Side-chain swaps in a nanobody against the NLP3 PB1 domain

The target was the PB1 domain of Protein NLP3 from Arabidopsis thaliana.

Target sequence: GMKVKAMFGDSMLRMSLLPHSRLTDLRREIAKRFGMDDVLRSNFSLKYLDDDQEWVLLTCDADLEECIQVYKSSSLKETIRILVHHP

Starting nanobody, numbered sequentially along the chain: QVQLVESGGGMVQPGGSLRLSCAASGFTFRYATMSWVRRAPGKGPEWVSVISFFGGDTSYADSVEGRFTISRDNAKNTLYLQMNSLKPEDTALYYCARLKYIDFKPYYYWGQGTQVTVSS

Here is the predicted structure of the unmutated complex.
Amino acid sequence: GMKVKAMFGDSMLRMSLLPHSRLTDLRREIAKRFGMDDVLRSNFSLKYLDDDQEWVLLTCDADLEECIQVYKSSSLKETIRILVHHP
Amino acid sequence: QVQLVESGGGMVQPGGSLRLSCAASGFTFRYATMSWVRRAPGKGPEWVSVISFFGGDTSYADSVEGRFTISRDNAKNTLYLQMNSLKPEDTALYYCARLKYIDFKPYYYWGQGTQVTVSS
């Protein structure tokens, strides 16, 4: 699977993204690894850093598939950078 | 602003024990990787121990493994170092340190330190 670096606040986690992962699977793993309580678990958002160095919101499985395609087509083959944000 | 305040240092004879504490504020403690670093007289900084966020994994320098135990209390925002079987070479200024990531790059912050002196 593809490698992911996820940041929440000033902490970072490394994890793997399996082929065909759904956004709900990614959200669940992130919430578990960061130890989120029920309120935060239902309220955080995810953004990925695209090839133009812009943060793009992940709202659905199609957004996640686009993120994967952006990184697969990257000449640098970088680890997916995800920002975890809470309102 | 981030604050790390170490305490619990002092003078102790060889073979003795001390427990260091580090009160943390200004950041979400439970999400931070925390460590202890020491600086002996005339030497540079030496890593002692590290504990991952949530307190999952711990690691120790060879010189202290089996004698020192790092722990954290996330409810009290406090990091601890239990030091047993102290030796004169453990004499140093001990710093509580936190690992912070800015733009996916690691940065370390530490307090003012607490002095540990092991002598007869």

Every structure and binding effect here is a model's prediction, presumably reasonable but never measured.

1. The first swap was K100F in the nanobody's CDR3, where the lysine lay against target D10. Predicted affinity decreased, and the starting sequence remained the working design. The variant could not be placed reliably on the target, perhaps because a phenyl ring suits an acidic neighbor less well than a positive lysine does.

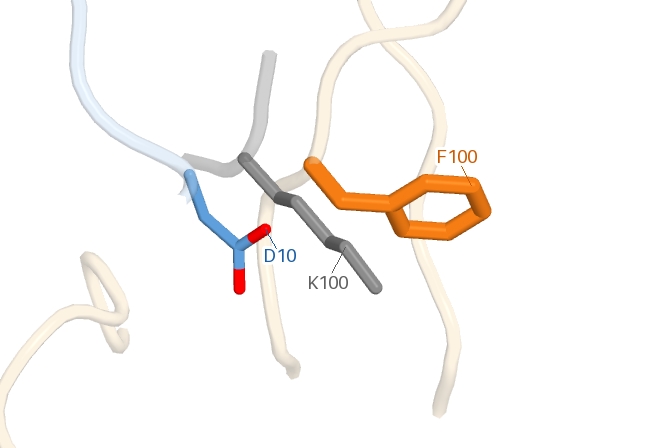
K100F beside target D10, with the old side chain gray, the new one orange and target residues blue. Throughout, dashed lines are the polar contacts of just the one model drawn; the description keeps to bonds found in a majority of the models.

2. Y101W enlarged a CDR3 tyrosine that touched target M7, D10, S11 and M12 and shared a backbone hydrogen bond with D10. The calculation disfavored it. No dependable binding mode emerged, which suggests that the bulkier indole was hard to accommodate so near the target's backbone.

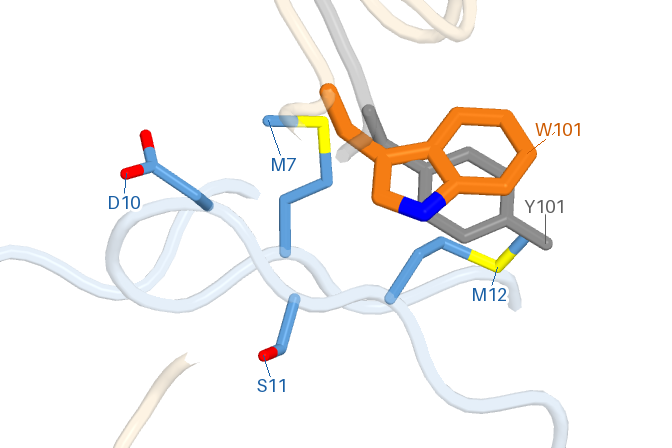
Y101W with target M7, D10, S11 and M12.

3. Y31T, L99E and Y101V came together. In CDR1, Y31 had made a backbone hydrogen bond to target S11; L99 had grazed target D10, and Y101 had rested on target M7 and D10 through M12. The predicted effect was positive, and this became the working design. T31 kept the backbone bond and added another hydrogen bond to S11, E99 found no stable partner, and V101 preserved the tyrosine's contacts. Nanobody F54 also gained contact with target R33. Smaller side chains at 31 and 101 may have fitted more easily, though this variant could not apportion the credit.

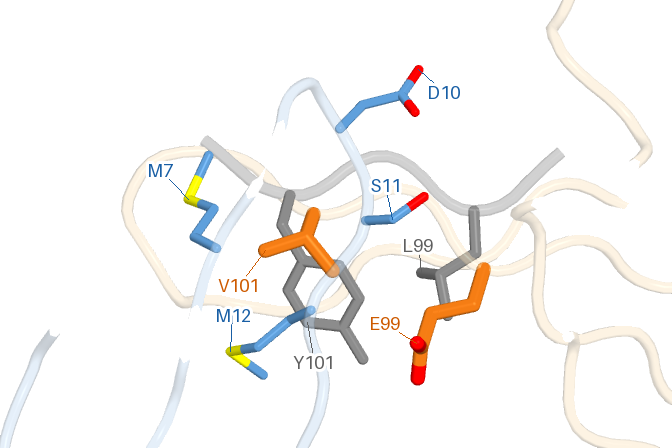
Y101V and L99E with target M7, D10, S11 and M12.

4. The next variant combined F53A, F54L and D103R. In CDR2, F53 had leaned on target M12 and L13 and F54 on target R33, while D103 in CDR3 had only brushed target M7. Predicted affinity decreased sharply. The complex was too uncertain to interpret; losing two aromatic rings may have removed needed packing, but the charge reversal could also have mattered.

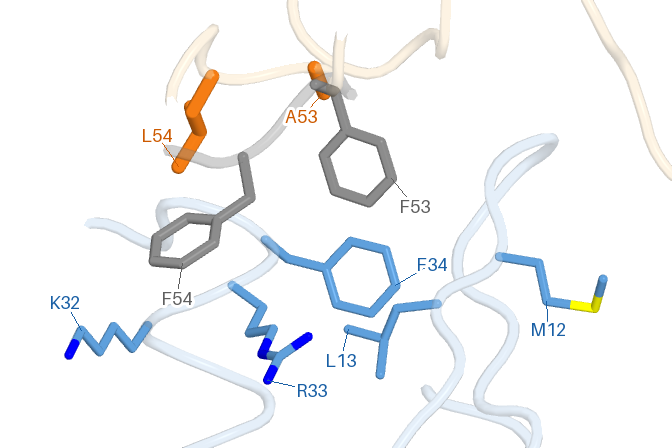
F54L and F53A laid onto the earlier pose, with target M12, L13, K32, R33 and F34.

5. S52E replaced a CDR2 serine that had no lasting contact with the target. The calculation favored the swap, and it joined the working design. E52 just reached target R14 and R33, while nanobody E99 gained a salt bridge to R14 and F54 a backbone hydrogen bond to R33. A negative charge near two arginines plausibly helped settle both loops.

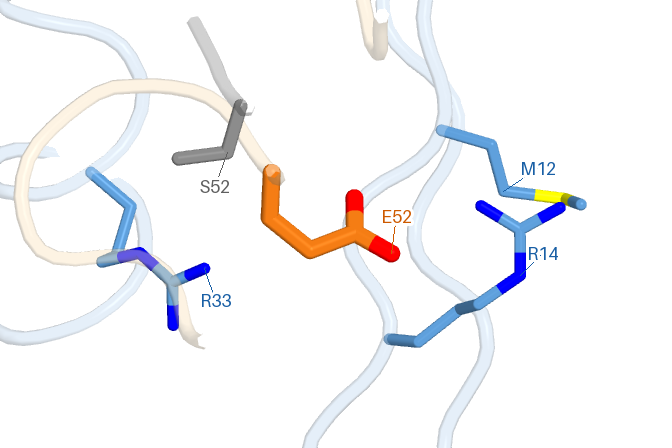
S52E with target M12, R14 and R33.

6. F104L altered a CDR3 phenylalanine nestled among target K5, M7, M12, W55, R81 and I82. It was expected to reduce affinity greatly. No trustworthy pose was found, and leucine probably lacked the broad, flat surface needed to span the methionines, the tryptophan and the nonpolar stems of the basic residues.

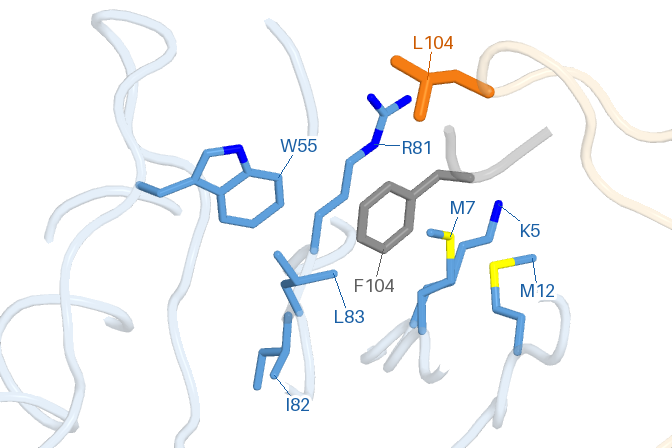
F104L laid onto the earlier pose, with target K5, M7, M12, W55, R81, I82 and L83.

7. F54D put an acid where the phenylalanine had touched target K32 and R33 and made a backbone hydrogen bond to R33. The predicted effect was strongly negative. D54 formed a salt bridge with R33, but the backbone bond was gone and nanobody F53 lost contact with target M12. The new charge pair may have pulled CDR2 out of a better arrangement.

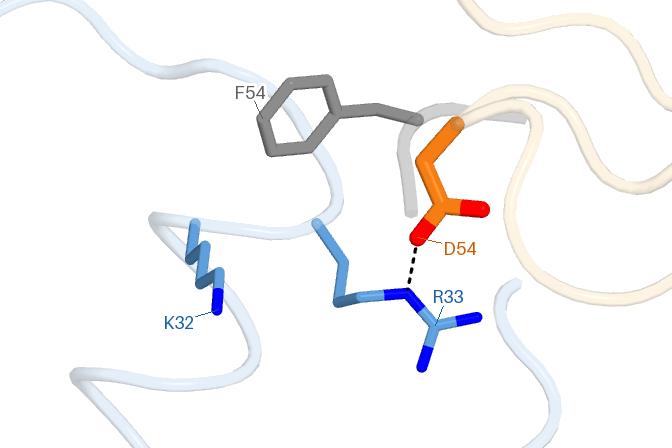
F54D with target K32 and R33.

8. A32S, F54L and V101Y were tried together. Nanobody A32 had skimmed target S11, F54 had engaged target K32 and R33, and V101 had touched target M7, S11 and M12 while bonding to D10's backbone. The combination was disfavored by the calculation. S32 had no consistent partner, L54 kept the packing without the backbone bond, and Y101 no longer touched S11. Nanobody E99 also lost target R14, and F104 lost target M12. The cost seemed spread across the interface, with no single swap clearly responsible.

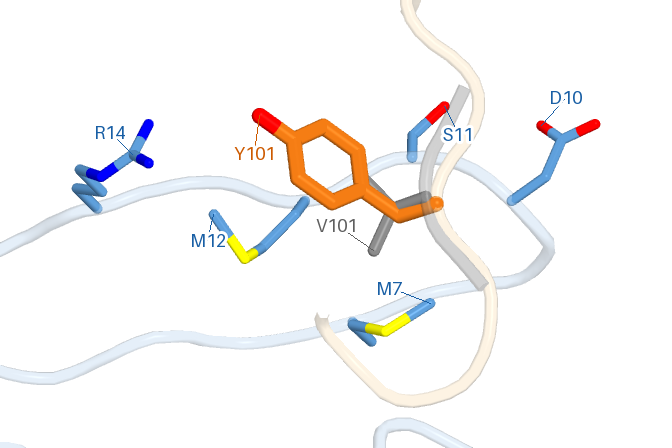
V101Y, one of this variant's swaps, with target M7, D10, S11, M12 and R14.

9. F54L and V101Y returned, replacing the same side chains, now alongside F53Q. F53 had been lying against target M12, L13, R33 and F34. Predicted affinity decreased. Q53 hydrogen-bonded to R33 and to the backbone of M12, but L54 again lacked the bond to R33, and nanobody E99 and F104 lost target R14 and I82, respectively. The new polar bonds apparently did not repay these losses and the missing aromatic packing.

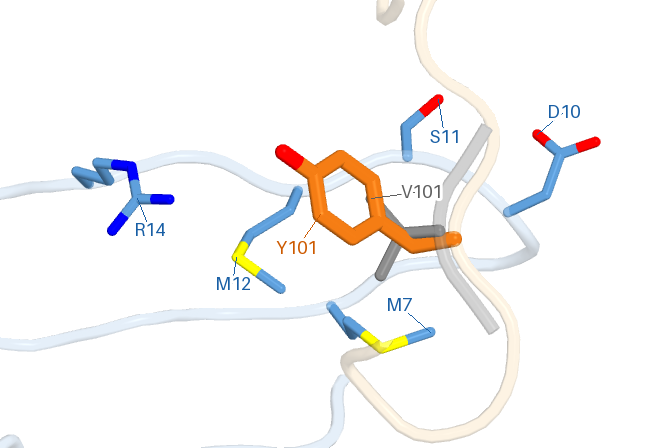
V101Y in this combination, with target M7, D10, S11, M12 and R14.

10. F104V put a small branched residue in place of the ring that touched target K5, M7, M12, W55, R81 and I82. The calculation strongly disfavored it. As with leucine, the nanobody had no convincing placement, presumably because valine left much of this patch uncovered.

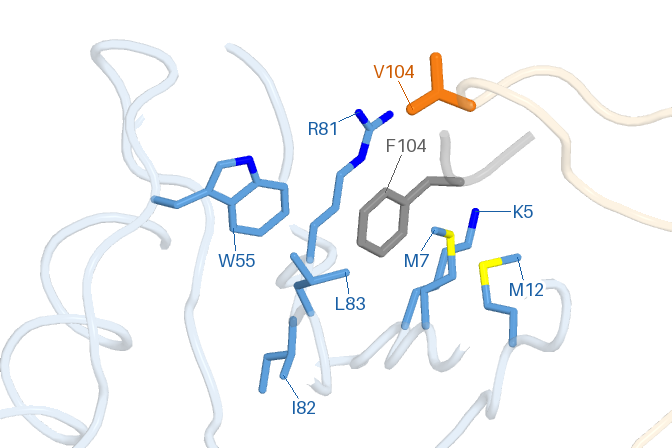
F104V laid onto the earlier pose, with target K5, M7, M12, W55, R81, I82 and L83.

11. G55E added a side chain to a CDR2 glycine that scarcely reached target R33. A large decrease in predicted affinity followed. E55 made no persistent contact, and R33 lost both its packing with nanobody F53 and its backbone bond with F54. Glycine may have allowed a loop shape that glutamate could not easily adopt.

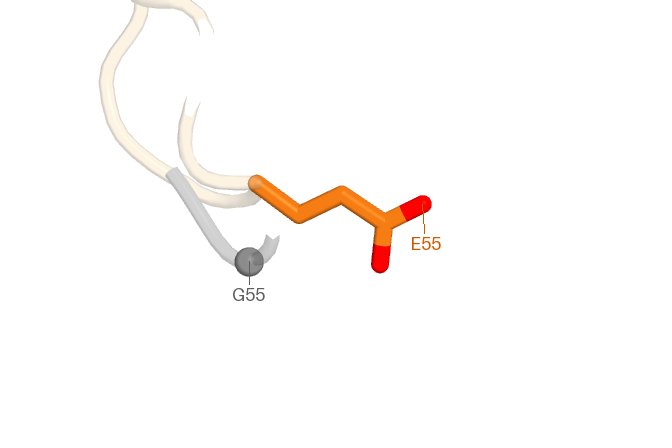
G55E, with no target residue near enough to be drawn.

12. F54G removed the side chain of the residue that lay against target K32 and R33 and made a backbone bond to R33. This swap was expected to enhance affinity and was carried into the working design. G54 kept the bond, nanobody F53 gained its own backbone bond to R33, and E52 formed a salt bridge with target R14. Backbone fit thus seemed to matter more here than side-chain packing, with glycine perhaps letting the loop sit closer.

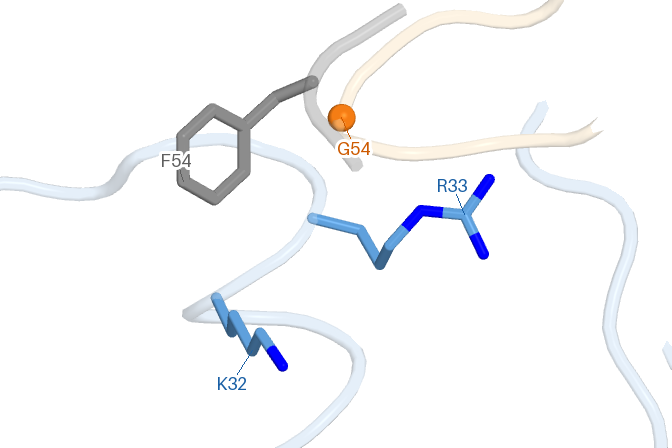
F54G with target K32 and R33.

13. V101Y was now tested alone, replacing a valine that touched target M7 and M12 and bonded to D10's backbone. Its predicted effect was negative. Y101 kept those contacts and added a hydrogen bond to target R14, but nanobody E99 lost its salt bridge to that arginine and F104 lost target I82. The larger residue probably disturbed its neighbors, in keeping with the earlier tryptophan result.

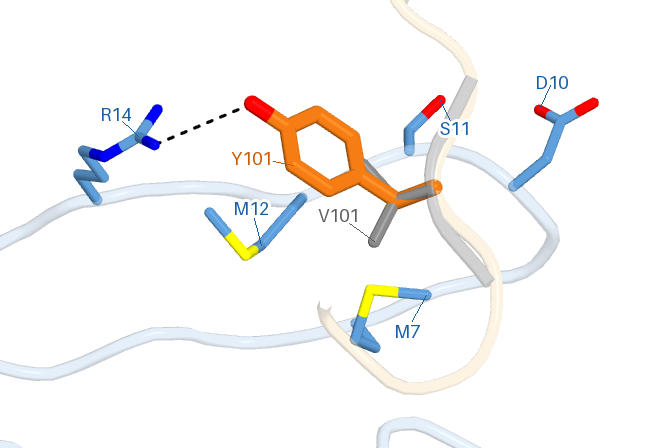
V101Y with target M7, D10, S11, M12 and R14.

14. E52I exchanged the glutamate paired with target R14 for a hydrophobic residue. Predicted affinity decreased steeply. I52 settled against target L13, and nanobody T33, F53 and D57 gained contacts with target S11, F8 and R33, respectively. Meanwhile, nanobody R30 and T31 let go of target F34, and F53 of target M12. Without the salt bridge, the interface appeared to shift into a poorer arrangement.

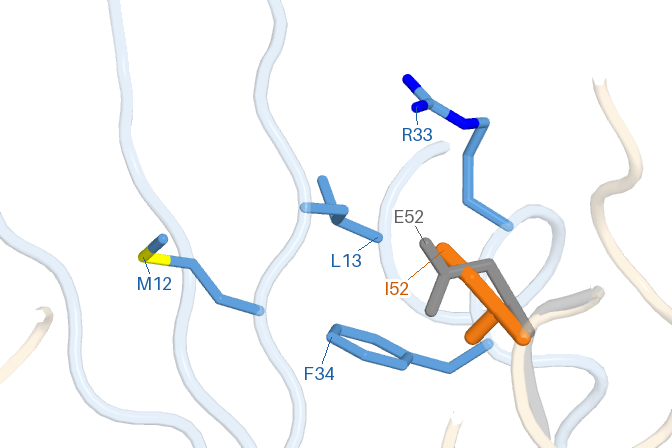
E52I with the old binder laid onto the new pose, beside target M12, L13, R33 and F34.

15. F53Y added a hydroxyl to a residue surrounded by target S11, M12, L13, R33 and F34. It was heavily disfavored by the calculation. No reliable complex was obtained; the site may have offered neither room nor a bonding partner for the polar group.

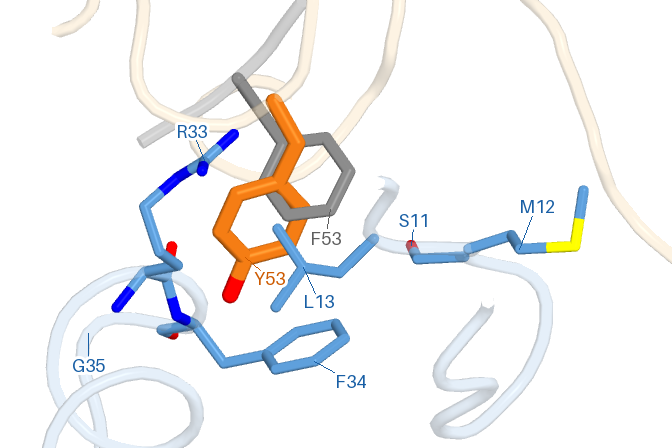
F53Y laid onto the earlier pose, with target S11, M12, L13, R33, F34 and G35.

16. F104I placed isoleucine where the ring met target K5, M7, M12, W55, R81 and I82. The swap was expected to reduce affinity substantially. The pose was again uncertain, as with leucine and valine, suggesting that hydrophobicity could not substitute for the ring's size and shape.

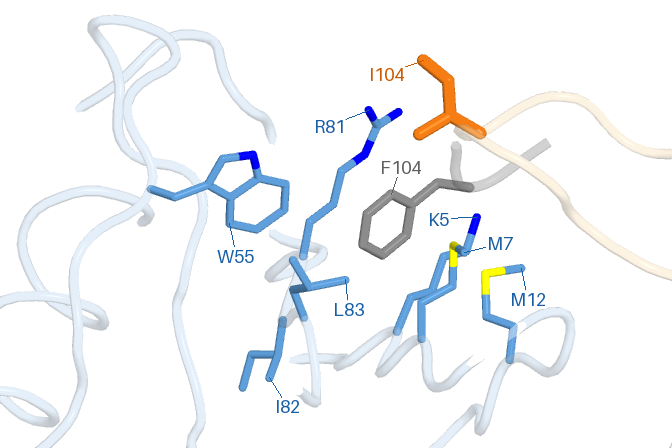
F104I laid onto the earlier pose, with target K5, M7, M12, W55, R81, I82 and L83.

17. E99D shortened the CDR3 acid that formed a salt bridge with target R14. The predicted effect was markedly negative. With no credible pose, contacts could not explain the result, although aspartate may simply have been too short to reach the arginine.

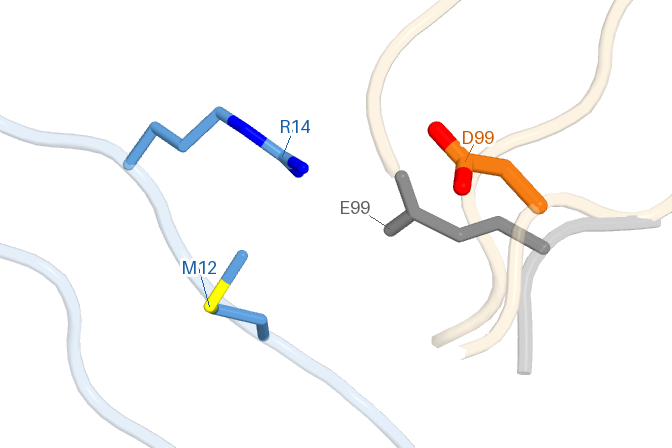
E99D laid onto the earlier pose, with target M12 and R14.

18. T31Y, G55W and R98N changed all three CDRs. T31 had touched target F34 and made a backbone bond to target S11, G55 had grazed target R33, and R98 had formed a salt bridge with target D10. Predicted affinity decreased greatly. The binding mode was unresolved, and added bulk, the lost glycine or the lost charge could each have contributed.

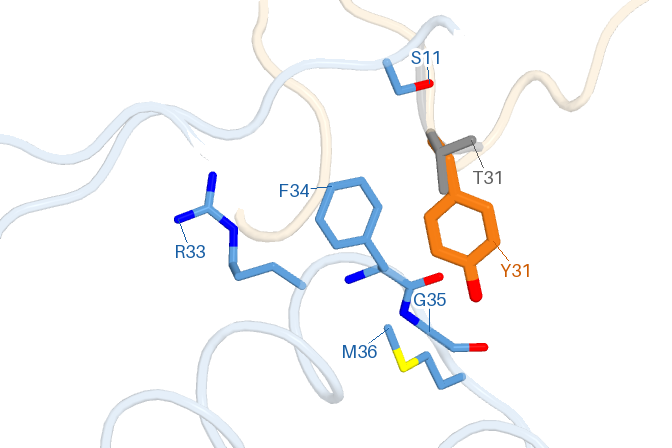
T31Y laid onto the earlier pose, with target S11, R33, F34, G35 and M36.

The best design was variant 12, carrying Y31T, S52E, F54G, L99E and Y101V. The calculation strongly favored it over the start and modelled its interface with confidence.

Final sequence: QVQLVESGGGMVQPGGSLRLSCAASGFTFRTATMSWVRRAPGKGPEWVSVIEFGGGDTSYADSVEGRFTISRDNAKNTLYLQMNSLKPEDTALYYCAREKVIDFKPYYYWGQGTQVTVSS

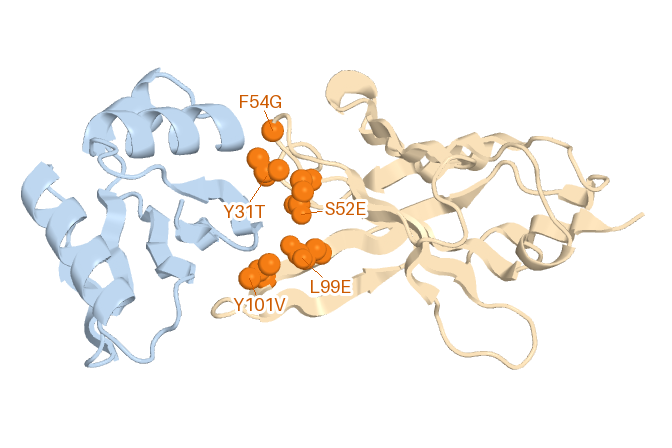
The whole final complex, with the target pale blue, the binder pale orange and side chains that differ from the start as orange spheres.

For this target, the predictions favored two phenylalanine anchors on the nanobody: F104 on the patch around target M7, M12 and W55, and F53 among target M12, L13, R33 and F34. Around them, the preferred design matched charges, with glutamates at 52 and 99 pairing with target R14, and R98 and K100 meeting target D10. Compact residues made backbone hydrogen bonds: G54 to target R33, V101 to target D10, and T31, never tested alone, to target S11.

The predictions argued against aliphatic residues at nanobody position 104, tyrosine at 53, aromatic residues at 100 or 101, acids at 54 or 55, a shorter acid at 99 and loss of the acid at 52. They also disfavored variants that gained a new hydrogen bond or salt bridge while giving up established contacts nearby.